Side-chain changes in a nanobody against a Bacteroidota response regulator

The target was a response regulator from Bacteroidota: MYKIQIKNVLLAEDDEEDVLLFETVLSELNQEVKVDVASDGNELMKILNQVATLPEMIFLDLNMPHKNGFECLREIKSNEKWNSIKIVILSTSSQPQQIETAYKGGADLYLAKPVSYTHFKNMMEKCLSLNWEDLKQTVF

The starting binder was a nanobody, numbered sequentially along its chain: QLQLVESGGGLVQAGGSLRLSCTASGSAHIMGWFRQGPGKEREFVAYIYWYRDNTYYADSVKGRFTISRDNAKNTLYLQMNSLKSEDTAVYYCAALPLDFSDEPVWGKGTRVTVSS

The predicted pose of the binder on its target:
Amino acid sequence: MYKIQIKNVLLAEDDEEDVLLFETVLSELNQEVKVDVASDGNELMKILNQVATLPEMIFLDLNMPHKNGFECLREIKSNEKWNSIKIVILSTSSQPQQIETAYKGGADLYLAKPVSYTHFKNMMEKCLSLNWEDLKQTVF
Amino acid sequence: QLQLVESGGGLVQAGGSLRLSCTASGSAHIMGWFRQGPGKEREFVAYIYWYRDNTYYADSVKGRFTISRDNAKNTLYLQMNSLKSEDTAVYYCAALPLDFSDEPVWGKGTRVTVSS
Repeated sequence: MYKIQIKNVLLAEDDEEDVLLFETVLSELNQEVKVDVASDGNELMKILNQVATLPEMIFLDLNMPHKNGFECLREIKSNEKWNSIKIVILSTSSQPQQIETAYKGGADLYLAKPVSYTHFKNMMEKCLSLNWEDLKQTVF
Repeated sequence: QLQLVESGGGLVQAGGSLRLSCTASGSAHIMGWFRQGPGKEREFVAYIYWYRDNTYYADSVKGRFTISRDNAKNTLYLQMNSLKSEDTAVYYCAALPLDFSDEPVWGKGTRVTVSS
């Protein structure tokens, strides 16, 4: 059983059904986790500039209108105020070159979106429970 | 489904060297090596991020073992130098798949025996 210690997350996702799925899953895992949502990259940047407390983790869809996920990743990781935020990419693509590009851009984790609710819930539970200094304790 | 195949185990004299290989059939976030000595629990040896240069080692092997990868060949390596009898174990390759599937993937293992 994983213990979720993350309290503040931000989801950057333009698909309303994926947002609802994400929020539902997180509520089932831990009702105390606060989820903020940005529907595009420009809104994501506005939230980061305006919040009193930065999110501990951002789940980032690479394909968003106005400012795509790679542009957001680069901007966040190049900013000294934000570059310590853990960024988890959520994507339907498992192409090695896209994965490599995301990690070179500073992503902390790249996750392939699963097709089932149960798999997505298990994936989120593991992700929210990660020990970023020693991943083997969480995932092995 | 991700599959891992280890090779390179064998008999080696104390002080000698051996290189283990593990070929993966697909992509992973992290790959690593664990080992199980006679009568012991499986223990961590080393792991590496597949798309970054971060490496991590157990204290018992630091300075003697080197983990590395060749992404073009989808192959993980463990270079073991200055081997000791306590390094005798079955060595297992392990991987964390991209989709955080329910369990880590394990290979079947390759035996390393260090004679004194």

All structures and effects on binding described here were computed predictions, and none was measured.

1. Changing binder Ser101 to Asn was predicted to strengthen binding greatly. Serine had only grazed His119 on a target helix, whereas asparagine rested against it and hydrogen-bonded to its backbone. The longer amide probably bridged a gap that serine could not. Elsewhere, binder Tyr49 gained contact with target Tyr103, and binder Tyr47 lost a hydrogen bond to the backbone of target Leu135. This candidate became the working design.

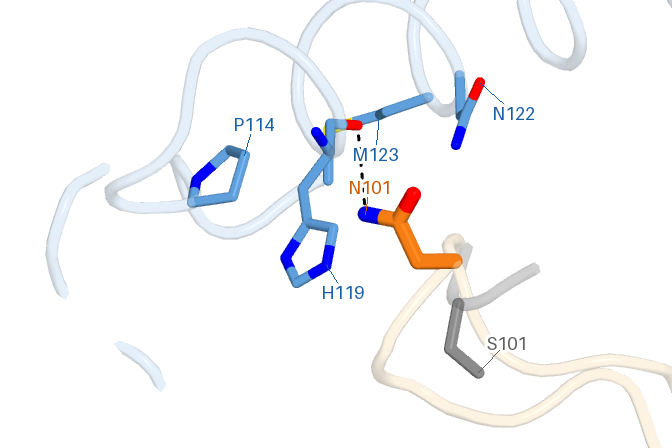
Binder Ser101 to Asn, with the old side chain gray, the new one orange, and target Pro114, His119, Asn122 and Met123 blue. Only one of the repeated predictions is pictured each time, with dashes for its possible hydrogen bonds; a bond that most other predictions lack is treated as absent in the text.

2. For binder Arg52 to Gly, the prediction was weaker binding. Arginine had lain against target Tyr103 and hydrogen-bonded to the backbone of target Ala107, while glycine scarcely reached Tyr103. Binder His29 and Tyr47 also lost some packing, although binder Tyr51 gained some. Glycine's flexibility may have loosened this binder loop. Arg52 stayed.

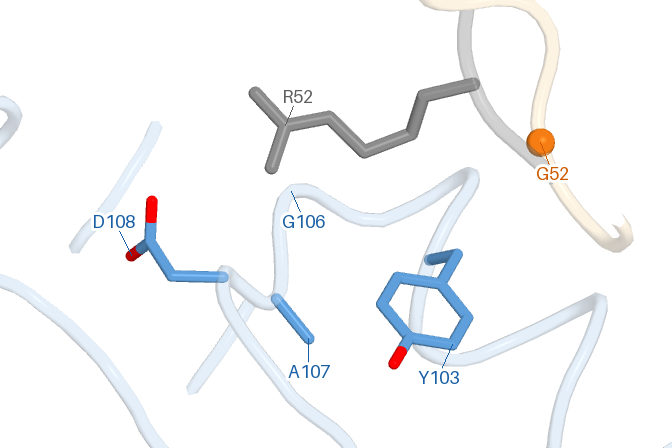
Binder Arg52 to Gly, beside target Tyr103, Gly106, Ala107 and Asp108.

3. The interface after changing binder Phe100 to Glu was predicted to be far less stable. The ring had nestled among the target's strand residues Leu109 and Leu111, helix residues Met123, Lys126 and Cys127, and loop residue Leu130. With glutamate, the binder could not be placed reliably. Burying a charge in this largely hydrophobic pocket was probably too costly, and the change was dropped.

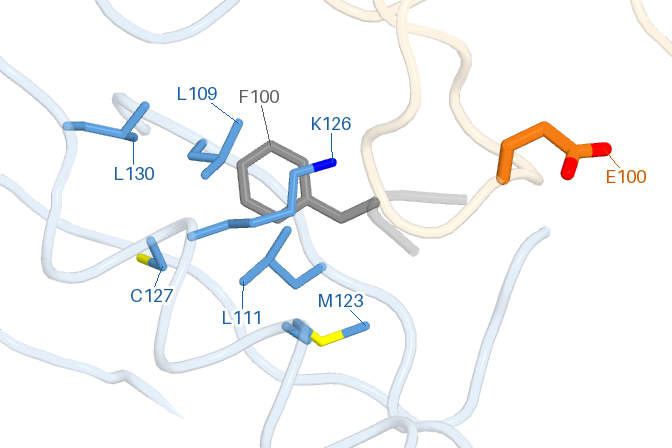
Binder Phe100 to Glu, overlaid on the earlier pose among target Leu109, Leu111, Met123, Lys126, Cys127 and Leu130.

4. Modelled with the target, the candidate carrying Phe100 to Lys appeared to be a much weaker binder. It too lacked a dependable binding arrangement. Since both charges fared badly, the likely problem was losing a broad, nonpolar ring for a group that prefers water. Phe100 was retained.

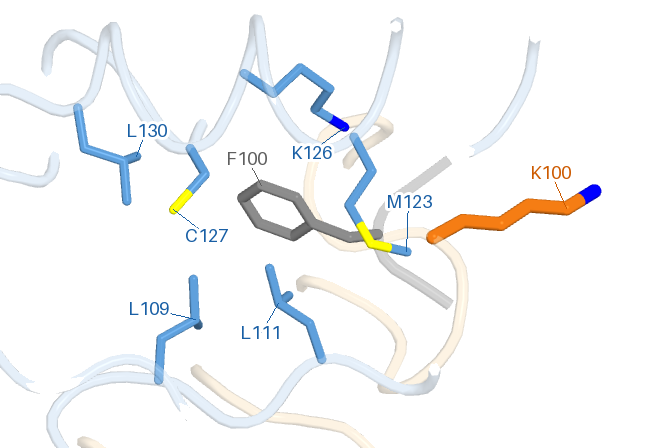
Binder Phe100 to Lys, overlaid on the earlier pose near target Leu109, Leu111, Met123 and Cys127.

5. Changing binder Tyr47 to Ala was expected to weaken binding. This framework tyrosine had leaned on target Leu135 and Lys136, but alanine kept no consistent contact, presumably because its methyl group was too short. Binder Leu98 also lost its packing against target Ile99. The working design was unchanged.

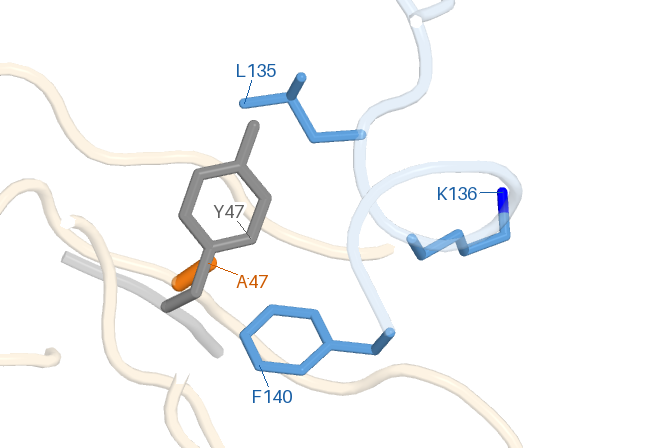
Binder Tyr47 to Ala, with target Leu135, Lys136 and Phe140.

6. For binder Tyr49 to Leu, the computed verdict was worse. Tyrosine had packed against target Tyr103, whereas leucine merely brushed target Leu135, and binder His29 lost its own packing with Tyr103. A shorter, branched, purely nonpolar side chain may have suited this spot poorly. The change was set aside.

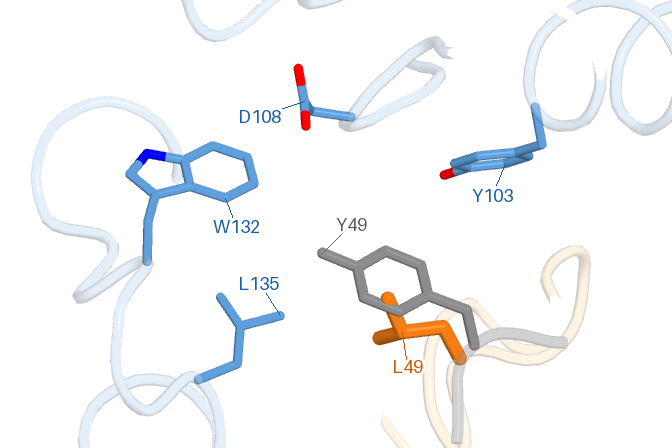
Binder Tyr49 to Leu, near target Tyr103, Asp108, Trp132 and Leu135.

7. After binder Tyr47 was changed to Arg, the modelled interface was more stable. Arginine kept the contact with target Leu135, probably through its long hydrocarbon stem, but gave up target Lys136. New hydrogen bonds joined binder Ser27 and Tyr51 to target Glu100, and binder His29 to the backbone of target Asp108. Meanwhile His29 left target Tyr110, and binder Tyr49 left target Tyr103. The benefit may therefore have come from a wider rearrangement. Arg47 joined Asn101 in the working design.

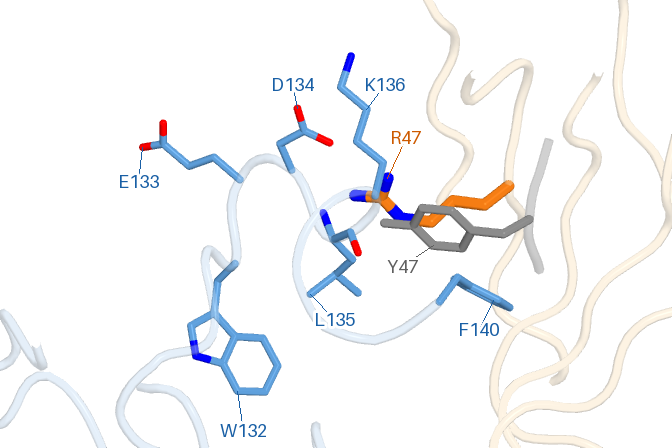
Binder Tyr47 to Arg, beside target Glu133, Asp134, Leu135 and Lys136.

8. Changing binder Asp99 to Pro was predicted to weaken binding severely. Aspartate had hydrogen-bonded to the backbone of Ala112 in a target strand, and no trustworthy placement emerged with proline. Proline lacks a polar side chain and restricts the backbone, so it may also have distorted the loop carrying binder Phe100. Asp99 was kept.

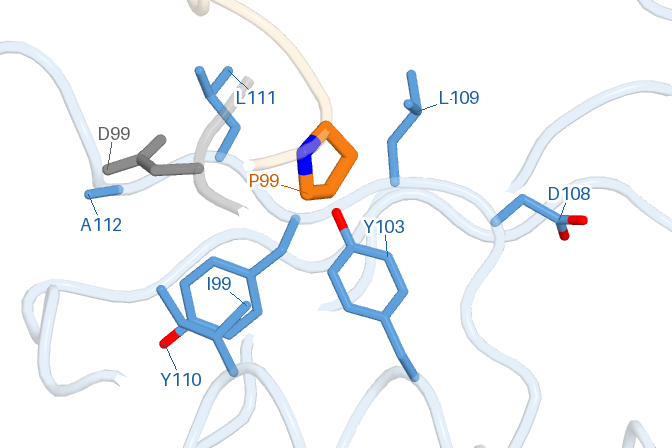
Binder Asp99 to Pro, overlaid on the earlier pose beside target Leu109, Tyr110, Leu111 and Ala112.

9. For binder His29 to Phe, the prediction was far weaker binding. Histidine had touched target Tyr103 while hydrogen-bonding to the backbone of target Asp108. With phenylalanine, the binder's position became uncertain. Both rings are aromatic, so histidine's polar nitrogens or smaller size probably mattered. His29 remained.

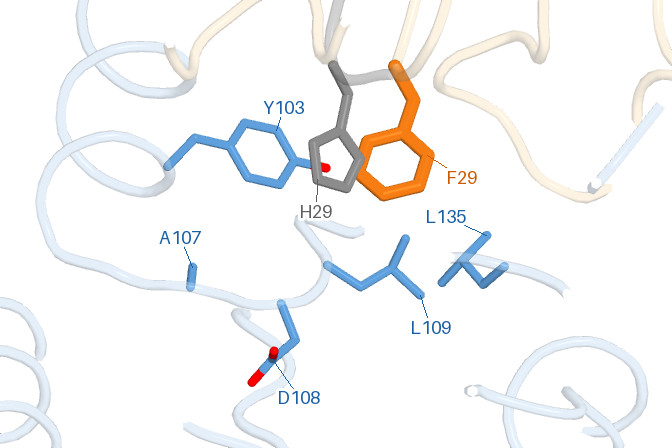
Binder His29 to Phe, near target Tyr103, Ala107, Asp108 and Leu109.

10. The interface after changing binder Leu96 to Val was computed to be about as stable as before. Leucine had contacted target Val139, and valine reached both Val139 and target Phe140. Either aliphatic side chain apparently suited this nonpolar patch, and the added contact brought no clear benefit. The working design kept leucine.

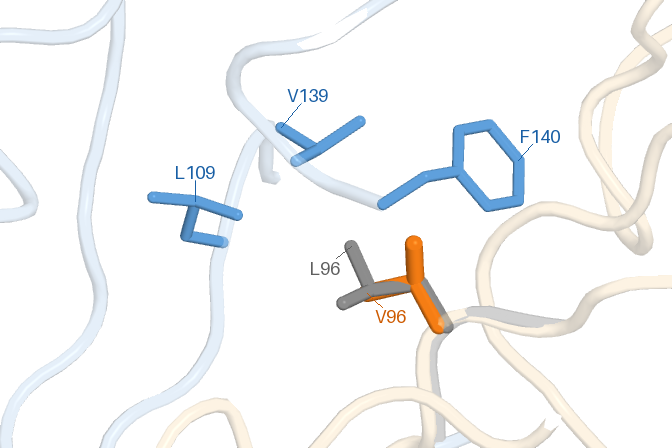
Binder Leu96 to Val, with target Leu109, Val139 and Phe140.

11. In the modelled complex, the candidate carrying Arg47 to Asn seemed a far weaker binder. Arginine had rested on target Leu135, while the asparagine candidate found no convincing fit. Together with the alanine result, this suggested that position 47 needed a long or large side chain, although that contact alone did not explain so large a drop. Arg47 stayed.

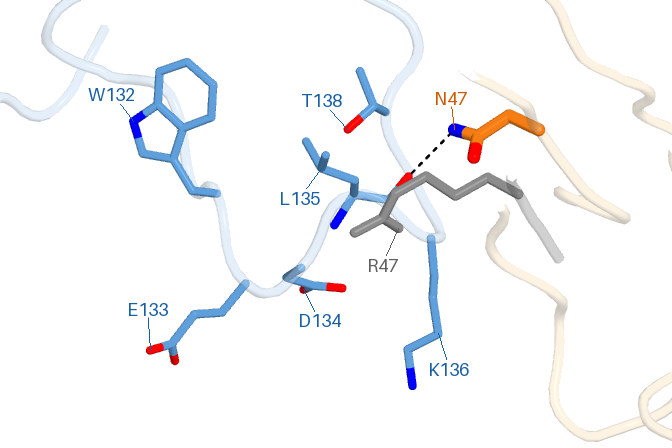
Binder Arg47 to Asn, beside target Glu133, Asp134, Leu135 and Lys136.

12. Changing binder Tyr51 to Ser was expected to leave binding about the same. Serine still touched Tyr103 and Lys104 on a target helix, but lost tyrosine's packing and hydrogen bond with target Glu100. Binder Arg52 shifted its hydrogen bond from the backbone of target Gly106 to that of Tyr103. The ring thus seemed dispensable, but the change was not carried forward.

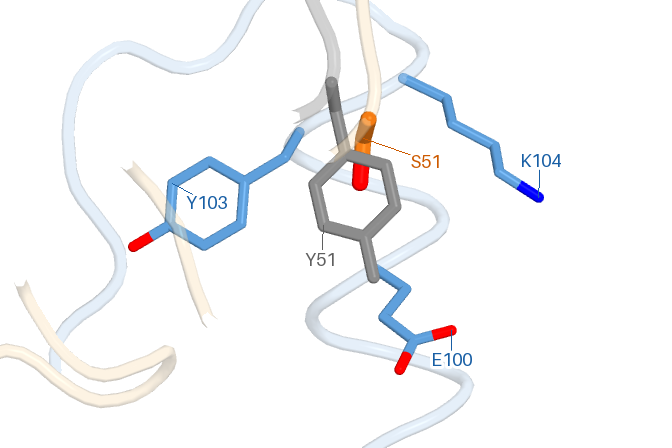
Binder Tyr51 to Ser, with target Glu100, Tyr103 and Lys104.

13. For binder Ala95 to Ser, the computed verdict was no real difference. Both small residues only skimmed target Phe140, so the added hydroxyl probably had little to engage. Alanine was retained.

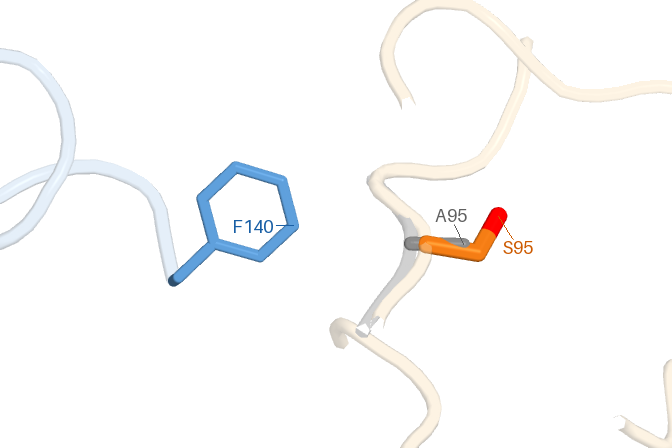
Binder Ala95 to Ser, near target Phe140.

14. With binder Arg52 changed to His, the interface was predicted to be roughly as stable. Arginine had formed a salt bridge with target Asp108 and a hydrogen bond to the backbone of target Gly106, while histidine just grazed target Tyr103. Binder Arg47 also lost its packing with target Leu135, and binder Glu103 its salt bridge with target Lys126. Tolerance of these losses suggested that glycine's earlier cost came from having no side chain at all, although the working design had since changed. Arg52 was kept.

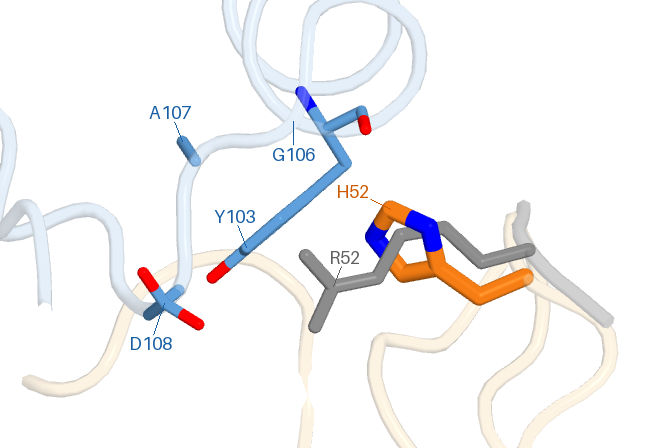
Binder Arg52 to His, beside target Tyr103, Gly106, Ala107 and Asp108.

15. Modelled on the target, the candidate carrying Ala94 to Ile seemed much the same as a binder. Both residues contacted target Phe140, but with isoleucine present, binder Trp106 no longer packed there. The extra bulk may simply have traded one hydrophobic contact for another. The change was not adopted.

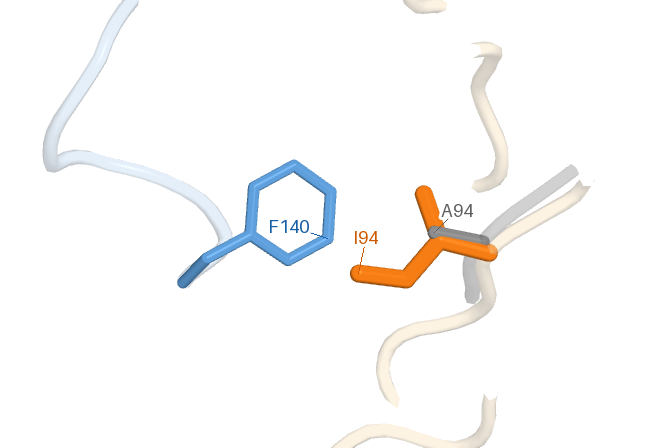
Binder Ala94 to Ile, with target Phe140.

16. Changing binder Tyr49 to Arg was predicted to strengthen binding. By now tyrosine made only glancing contact with target Leu135, whereas arginine formed a salt bridge with Asp108 in a target loop. Binder Arg52 settled against target Lys104 and Gly106, moving its hydrogen bond from the backbone of Gly106 to that of Lys104, while binder Arg47 lost its packing with Leu135. Giving an underused position a complementary charge probably helped. Arg49 entered the working design.

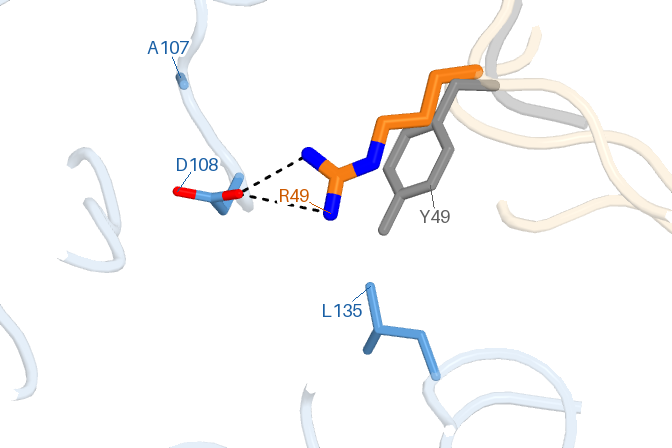
Binder Tyr49 to Arg, near target Ala107, Asp108 and Leu135.

The best design combined Ser101 to Asn, Tyr47 to Arg and Tyr49 to Arg. It was predicted to bind far better than the starting nanobody, with a confidently modelled interface.

Its sequence was: QLQLVESGGGLVQAGGSLRLSCTASGSAHIMGWFRQGPGKEREFVARIRWYRDNTYYADSVKGRFTISRDNAKNTLYLQMNSLKSEDTAVYYCAALPLDFNDEPVWGKGTRVTVSS

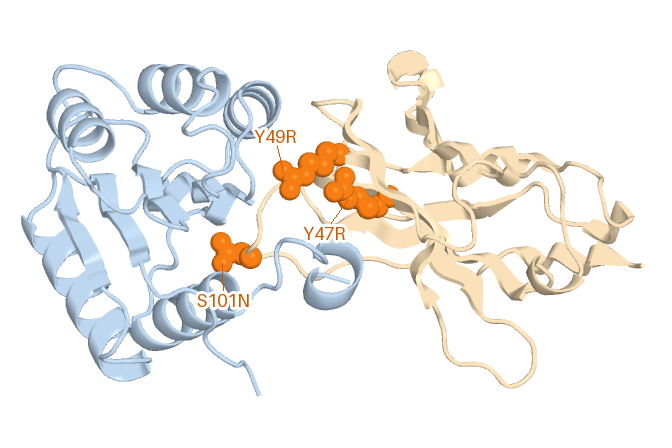
The whole final complex, with the target pale blue, the binder pale orange, and the side chains of binder Arg47, Arg49 and Asn101 as orange spheres.

Overall, the predictions favored a hydrophobic anchor flanked by polar residues able to bond to the target's backbone. Binder Phe100 filled the pocket lined by target Leu109, Met123, Lys126 and Cys127. On either side, binder Asp99 and Asn101 bonded to the backbone of target Ala112, and Asn101 also to target His119. Nonpolar binder residues, including Ile30, Phe34, Leu96 and Trp106, covered the patch formed by target Val139 and Phe140, where changes at binder positions 94 to 96 made little difference.

Elsewhere on the binder, the predictions favored a polar ring at 29, a long positive side chain at 49 facing target Asp108, and arginine at 47, although direct contacts did not explain that last preference. Position 51 tolerated serine, and 52 tolerated histidine. The choices to avoid were a charge at 100, proline at 99, phenylalanine at 29, short side chains at 47, leucine at 49 and glycine at 52.